Q: What is the starting design, and how does it sit?

A: It is a nanobody against an SRPBCC family protein from a Bacteroidales bacterium.

Target: MAKVESKEVEINSSAEKIFNFLSDFTNFSLLIPDKVENWKATKEKCSFKVTGLTDFGMEISNKTPFTSIVIVNDKDISSPFPFTFNWEFDSINDSKTKVRSFFNLDINPMMSMMVKKPLQNFMDVLVDKLKEKMENNY

Starting nanobody: QVQLVQSGGGLVQAGGSLRLSCAASVRVLSLNYIGWYRQAPGKQRELVADIFNDGGTYYADSGKGRFTISRDNAKNTVYLQMNRLKPEDTAVYYCHAFLEAAPLPFAWGQGTQVTVSS

Predicted complex (target, then binder):
């Protein structure tokens, strides 16, 4: 199991607001990079295609208010490998939260070396976009 | 598009052996790796073993020392020999492959049930 972490960001918003925003995949469209095609979401599931790759599906597996969200491969959509995608929130105070995300990948260690940097860059963009959204529109 | 066709599997008593087969529609050496995942009821798929195009192998701890992955390049087929099977090895076993080139195309086999009775 390989772990790929985002940078940690401080967001001027409460852990509750951030948790509630990320608990609904229909809100994720506000974070999605332009390379993602065919985005579809319900509250707890999403599917999409990254240009040049196959379809991906994700679903929320566990939520711990207002500290963590665990997302897993959607059981109905083929994916390139087993993973979890995790959000963690550390409340600093009622108006400021530390946020980070990480993937756990269940792939061969040599393959994980090839995907770590692109995946880390992707997650760093996600946490930056989340910060912008929470501070400007929520 | 790479197709993976699985055979083998079935019911076996604890302590027994099974061999799983996975035939690829392309030359197996053109794949970055090919191997096996498994999924028990109510659990996520987990890596079991794989073999790289250079012949290097990787084994997850769950089957290390009991499972052996091998490749027959002439037949474009990969085998998983599973010995000393335990009831906790009961799962659907999936053949899996990545191509060497980016973007990361992948393939899954159709799945093969392995059931180990106590």
């Amino acid at each position: 199991m390989a772990k790929v972490e985002s940078k940690e960001v401080e967001i001027n918003s409460s852990a509750e607001k951030i948790f509630n925003f990320l608990s609904d995949f229909t809100n994720f469209s506000l974070l999605i990079p332009d390379k993602v095609e065919n985005w579809k979401a319900t509250k707890e599931k999403c599917s999409f295609k990254v240009t040049g790759l196959t379809d991906f599906g994700m679903e929320i597996s566990n939520k711990t208010p207002f500290t963590s969200i665990v997302i897993v491969n959607d059981k109905d959509i083929s994916s390139p490998f087993p993973f979890t995608f995790n959000w963690e929130f550390d409340s600093i105070n009622d108006s400021k939260t530390k946020v980070r995300s990480f993937f756990n990948l269940d792939i061969n260690p040599m393959m994980s070396m090839m995907v770590k940097k692109p995946l880390q860059n992707f997650m760093d963009v996600l946490v930056d976009k989340l910060k912008e959204k929470m501070e400007n529109n929520y | 598009q790479v197709q993976l066709v699985q055979s083998g599997g079935g019911l076996v008593q604890a302590g027994g052996s099974l061999r799983l087969s996975c035939a690829a529609s392309v030359r197996v050496l053109s794949l970055n790796y090919i191997g096996w995942y498994r999924q028990a009821p109510g659990k996520q798929r987990e890596l079991v073993a794989d073999i790289f195009n250079d012949g290097g192998t990787y084994y997850a701890d769950s089957g290390k020392g009991r499972f052996t992955i091998s490749r027959d390049n002439a037949k474009n087929t990969v085998y998983l020999q599973m010995n000393r099977l335990k009831p906790e090895d009961t799962a659907v076993y999936y053949c899996h492959a990545f191509l060497e080139a980016a973007p990361l195309p992948f393939a899954w086999g159709q799945g093969t049930q392995v059931t180990v009775s106590s």

Numbering is sequential along each chain, not by an antibody scheme. All structures and outcomes here are a model's predictions, plausible but unverified by measurement.

The binder's CDR3 lies against the target's Ser78–Phe81 loop and the strand carrying Leu53 and Thr54. CDR1 and CDR2 cover target residues Asn108 to Met111, where a loop enters a helix. The framework also takes part, with binder Tyr37 and Leu47 hydrogen-bonding to target Asp106.

Q: Binder Glu100 and Ala101, in CDR3, make no steady target contact. Is E100P+A101S harmful or helpful?

A: Neither, apparently. The new residues also stay clear of the target, which may explain the indifference. The starting design remains the incumbent, the best so far.

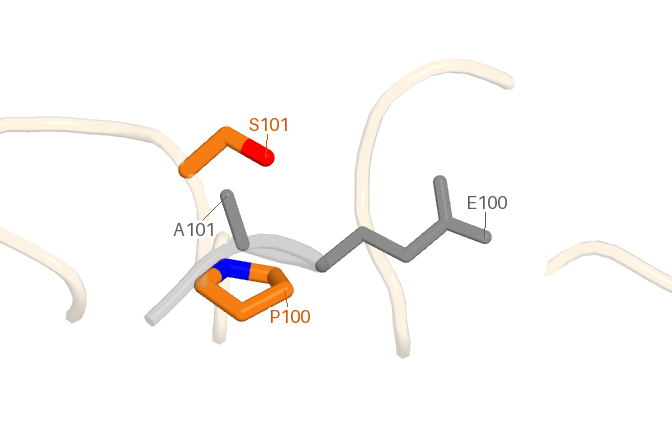
E100P+A101S, with old side chains in gray and new in orange; target residues, blue in these close-ups, are too distant to appear. Here and below, any dashes link polar atoms that lie close in one sampled model; the discussion ignores those that don't recur across predictions.

Q: Binder Asp50, in CDR2, hydrogen-bonds to target Asn108, while Phe106, in CDR3, rests on target Thr54 and Ser78–Pro80. After D50N+F106L, how well does this binder bind?

A: Probably far less well, and the model cannot place it reliably. Losing either the carboxylate or the broad ring could be responsible.

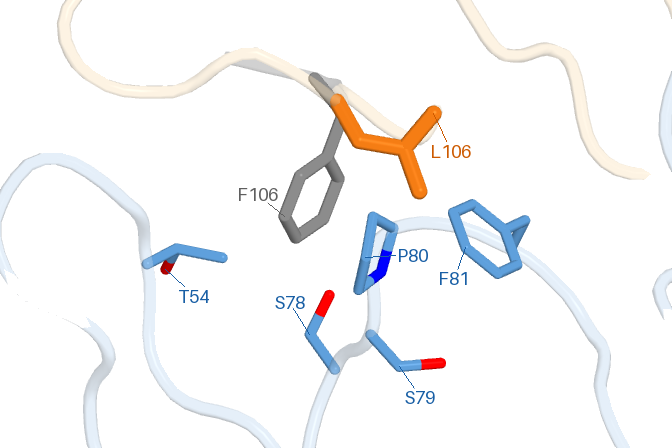
F106L overlaid on the earlier pose, by target Thr54 and Ser78–Phe81.

Q: Binder Tyr58, in CDR2, lies against target Asn108 and Pro109. Is Y58R expected to increase affinity?

A: No; a large decrease is expected, with no dependable pose. Aromatic rings sit well against proline, and a flexible, charged arginine is probably a poor substitute.

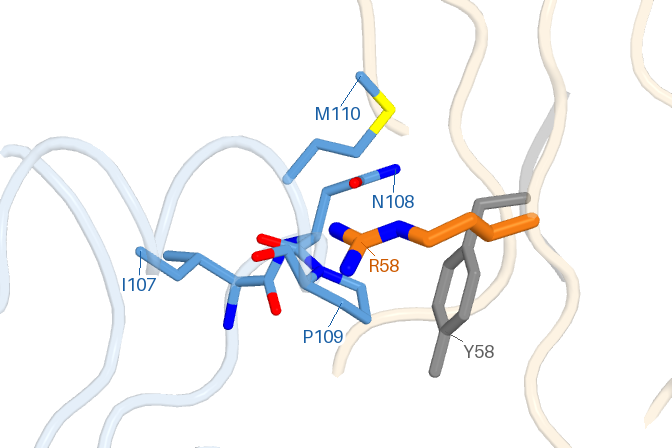
Y58R overlaid on the earlier pose, by target Ile107–Met110.

Q: Binder Asn32, in CDR1, touches target Met111, and Pro103, in CDR3, touches target Leu53. What's the verdict on N32M+P103T?

A: Favourable: predicted binding improves, and this mutant becomes the incumbent. Met32 reaches target Met114, Thr103 has no steady contact, and binder Leu47 now also meets target Asn108. A nonpolar side chain plausibly suits the methionine-rich helix, but the pair alone cannot show which replacement matters.

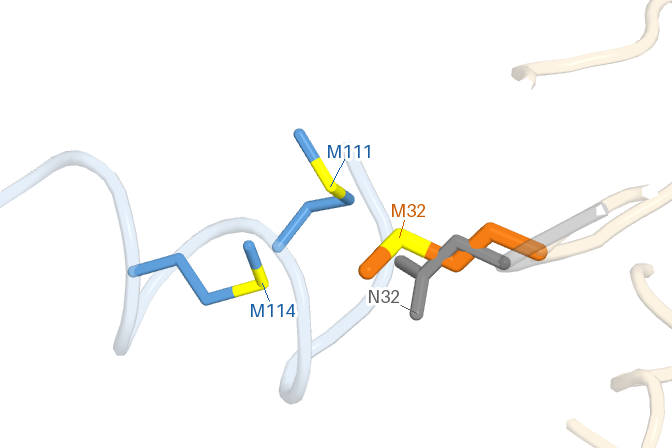
N32M beside target Met111 and Met114.

Q: T103P restores proline where binder Thr103 has no steady partner. Does it undermine what the incumbent does well?

A: Yes, predicted binding weakens, so threonine stays. The restored proline makes no steady contact either, so contacts don't explain the loss. Threonine evidently helps alongside Met32, perhaps by allowing CDR3 a different shape.

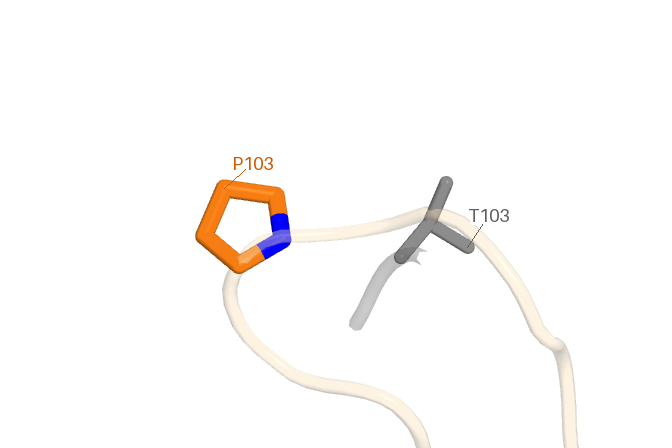
T103P, with no target residue near enough to draw.

Q: Binder Tyr58 still covers target Asn108 and Pro109, and Phe98, in CDR3, contacts target Met111. Is Y58D+F98L worth pursuing for binding?

A: No, it is predicted to bind far worse, and its placement is uncertain. Two rings go at once, probably leaving nonpolar surface poorly covered. The damage cannot be divided between them.

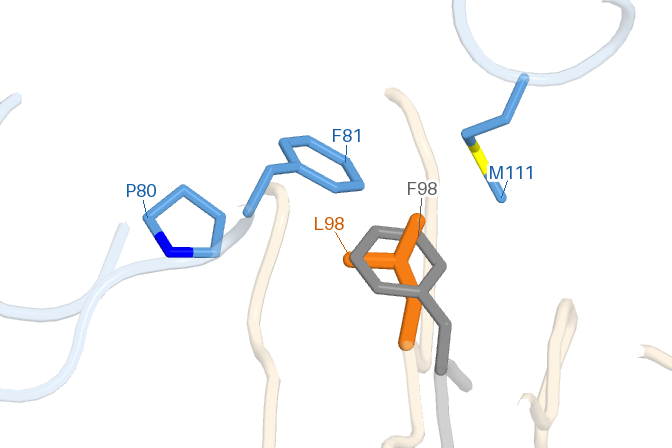
F98L beside target Pro80, Phe81 and Met111.

Q: Binder Phe106 spans target Thr54, Ser78, Ser79 and Pro80. Is F106Q harmful or helpful?

A: Very harmful, apparently. Glutamine keeps only the contact with target Pro80. Although threonine and serine are polar, this patch seems to need a broad, flat side chain.

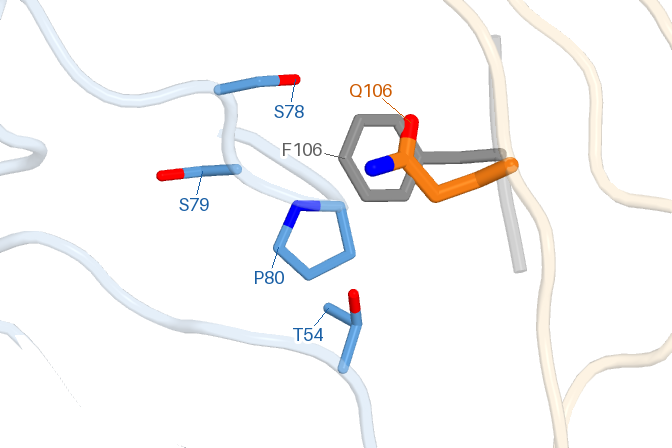
F106Q against target Thr54 and Ser78–Pro80.

Q: Binder Tyr33, in CDR1, leans on target Met111. After Y33K, how well does this binder bind?

A: Probably much less well, with no trustworthy pose. Lysine likely puts a charge where the methionine is better served by an aromatic face.

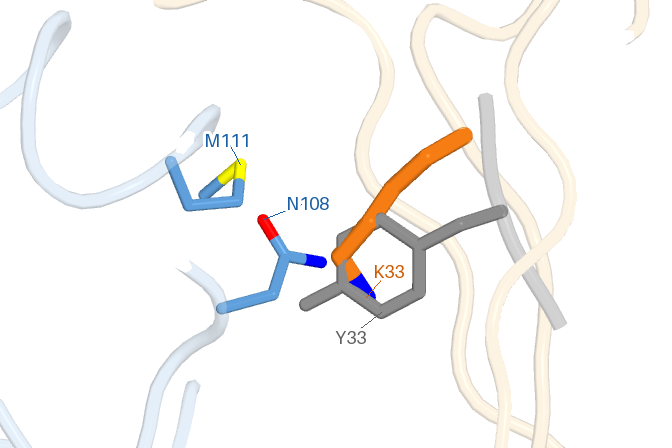
Y33K near target Asn108 and Met111.

Q: Binder Asp50 hydrogen-bonds to target Asn108, and Phe98 touches target Met111. Is D50T+F98Y expected to increase affinity?

A: No; a steep decrease is expected, and the model finds no convincing arrangement. Threonine may not reproduce the hydrogen bond, or tyrosine's hydroxyl may be awkward to bury. Both mutants lacking Asp50 fare badly, but each carries a second replacement.

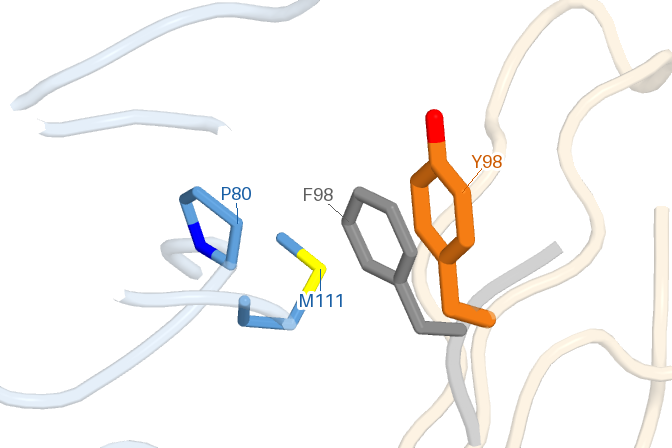
F98Y overlaid on the earlier pose, by target Pro80 and Met111.

Q: What's the verdict on Y33F, which removes the hydroxyl from the binder ring touching target Met111?

A: Strongly favourable: predicted binding improves greatly, making this the incumbent. Phe33 keeps target Met111 and adds Asn108. The hydroxyl had no evident hydrogen bond to the target, so removing it may let the ring settle closer without burying a polar group. That preference also fits the result for lysine.

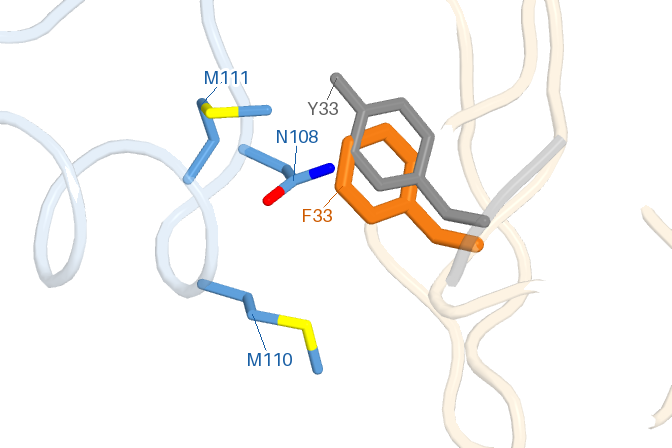
Y33F among target Asn108, Met110 and Met111.

Q: F106Y adds a hydroxyl to the binder ring covering target Thr54 and Ser78–Pro80. Does it undermine the incumbent?

A: No, it is predicted to keep pace, and Phe106 is retained. Tyrosine still covers target Thr54, Ser79 and Pro80, and hydrogen-bonds to Ser78 and the Ser79 backbone. Binder Gln44 also gains a bond to the backbone of target Phe83. The ring seems to be what counts, with the new bonds perhaps only repaying the cost of shedding water.

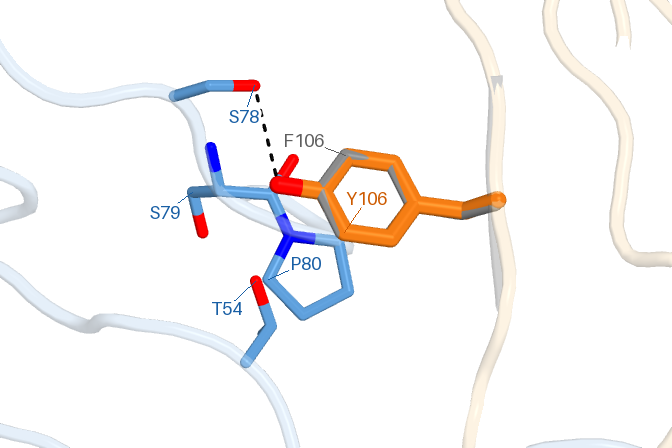
F106Y against target Thr54 and Ser78–Pro80.

Q: Binder Glu100 has no steady contact, and Thr103 just grazes target Gly52 and Leu53. Is E100P+T103P worth pursuing for binding?

A: No, it is predicted to bind worse. Pro100 meets target Met114, and Pro103 is modelled with a backbone contact to target Thr54. Binder Phe98 and Trp108 gain target Phe81 and Pro82, respectively. However, binder Met32 loses target Met110 and Met114, and Ala101 also loses Met114. The prolines may reshape CDR3 at the expense of the grip on the helix.

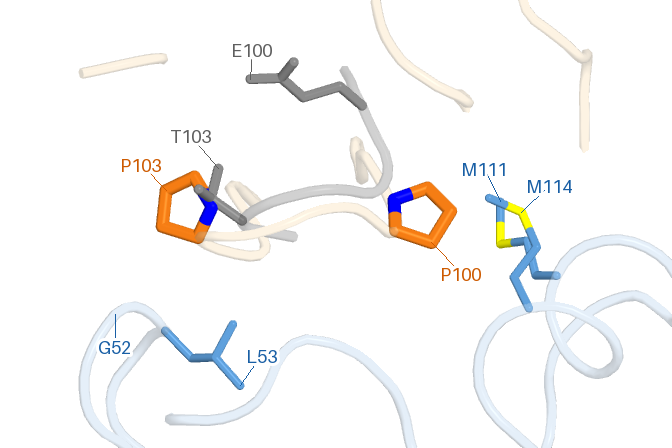
E100P+T103P near target Gly52, Leu53, Met111 and Met114.

Q: Binder Phe33 touches target Asn108 and Met111, while Phe98 bridges target Pro80 and Met111. Is F33V+F98N harmful or helpful?

A: Severely harmful, apparently, with no reliable pose. Both rings around target Met111 give way to smaller side chains, one polar, which probably hollows out the interface. Their separate shares are unknown.

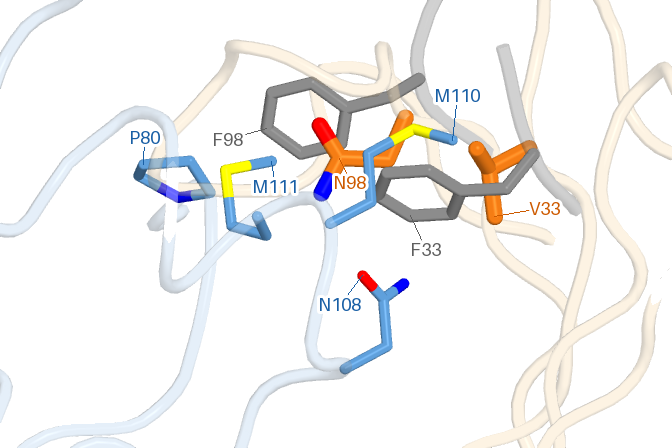
F33V+F98N overlaid on the earlier pose, by target Pro80, Asn108, Met110 and Met111.

Q: Binder His96, in CDR3, hydrogen-bonds to the backbone of target Pro80. After H96W, how well does this binder bind?

A: Probably less well than before. Tryptophan keeps that bond and reaches target Met111. Binder Phe33 gains target Met110 and Phe98 gains Met114, while Met32 loses Met110. The bulkier ring may be pushing its neighbours out of a better fit.

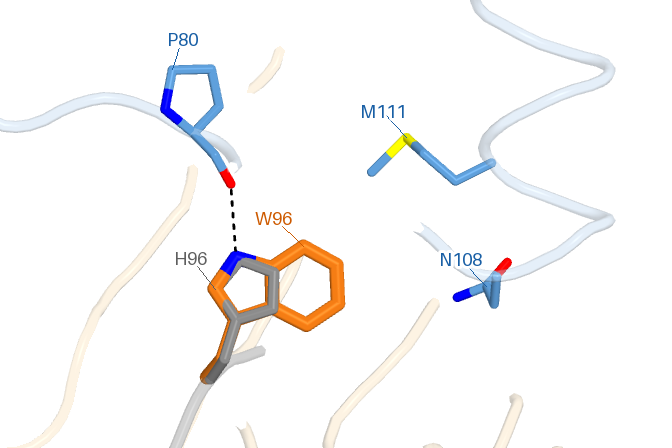
H96W among target Pro80, Asn108 and Met111.

Q: Neither binder Val28, in CDR1, nor Glu100 contacts the target steadily. Is V28I+E100P expected to increase affinity?

A: No; a decrease is expected. Ile28 stays clear, while Pro100 touches target Met114 and binder Ala101 loses that contact. This exchange may be a poor one, but E100P is never tested alone, and its earlier pairing with A101S appears neutral.

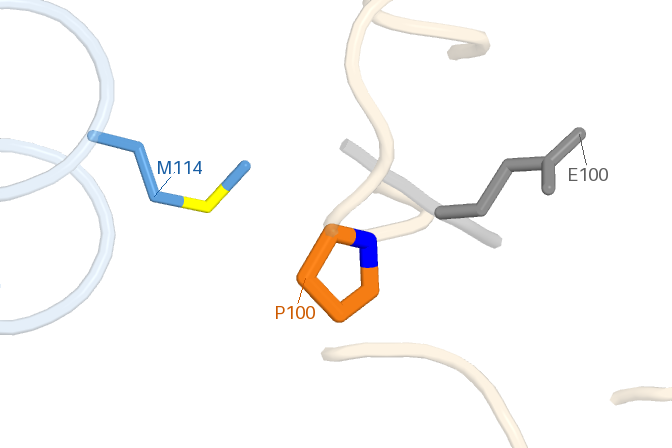
E100P beside target Met114.

Q: Which design is best overall?

A: The one carrying N32M+Y33F+P103T. It is predicted to bind far better than the start, with a confidently modelled interface.

Final nanobody: QVQLVQSGGGLVQAGGSLRLSCAASVRVLSLMFIGWYRQAPGKQRELVADIFNDGGTYYADSGKGRFTISRDNAKNTVYLQMNRLKPEDTAVYYCHAFLEAATLPFAWGQGTQVTVSS

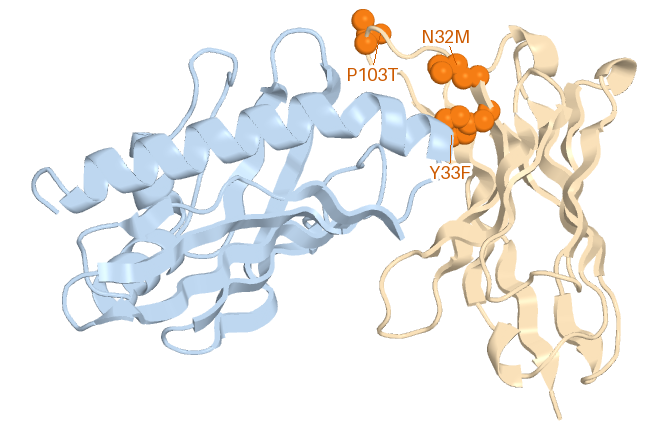
The final complex, target in pale blue and binder in pale orange, with side chains that differ from the start as orange spheres.

Q: What does this target want from a binder?

A: The predictions favour nonpolar cover for its methionine-rich helix, from binder Phe33 and Phe98 around target Met111, and Met32 against target Met110 and Met114. Phenylalanine at 33 is the clearest gain, while the support for Met32 and Phe98 comes only from paired replacements.

They also favour aromatic rings at binder 58, against target Pro109, and at 106, over target Thr54 and Ser78–Pro80, where phenylalanine and tyrosine both serve. Binder His96 suits the backbone of target Pro80, and Asp50 is probably worth keeping for its bond to target Asn108. The framework contacts persist in the best design but are untested.

The predictions argue against lysine or tyrosine at binder 33, arginine at 58, glutamine at 106, tryptophan at 96, and proline in place of Thr103. Extra contacts or hydrogen bonds alone do not ensure better predicted binding.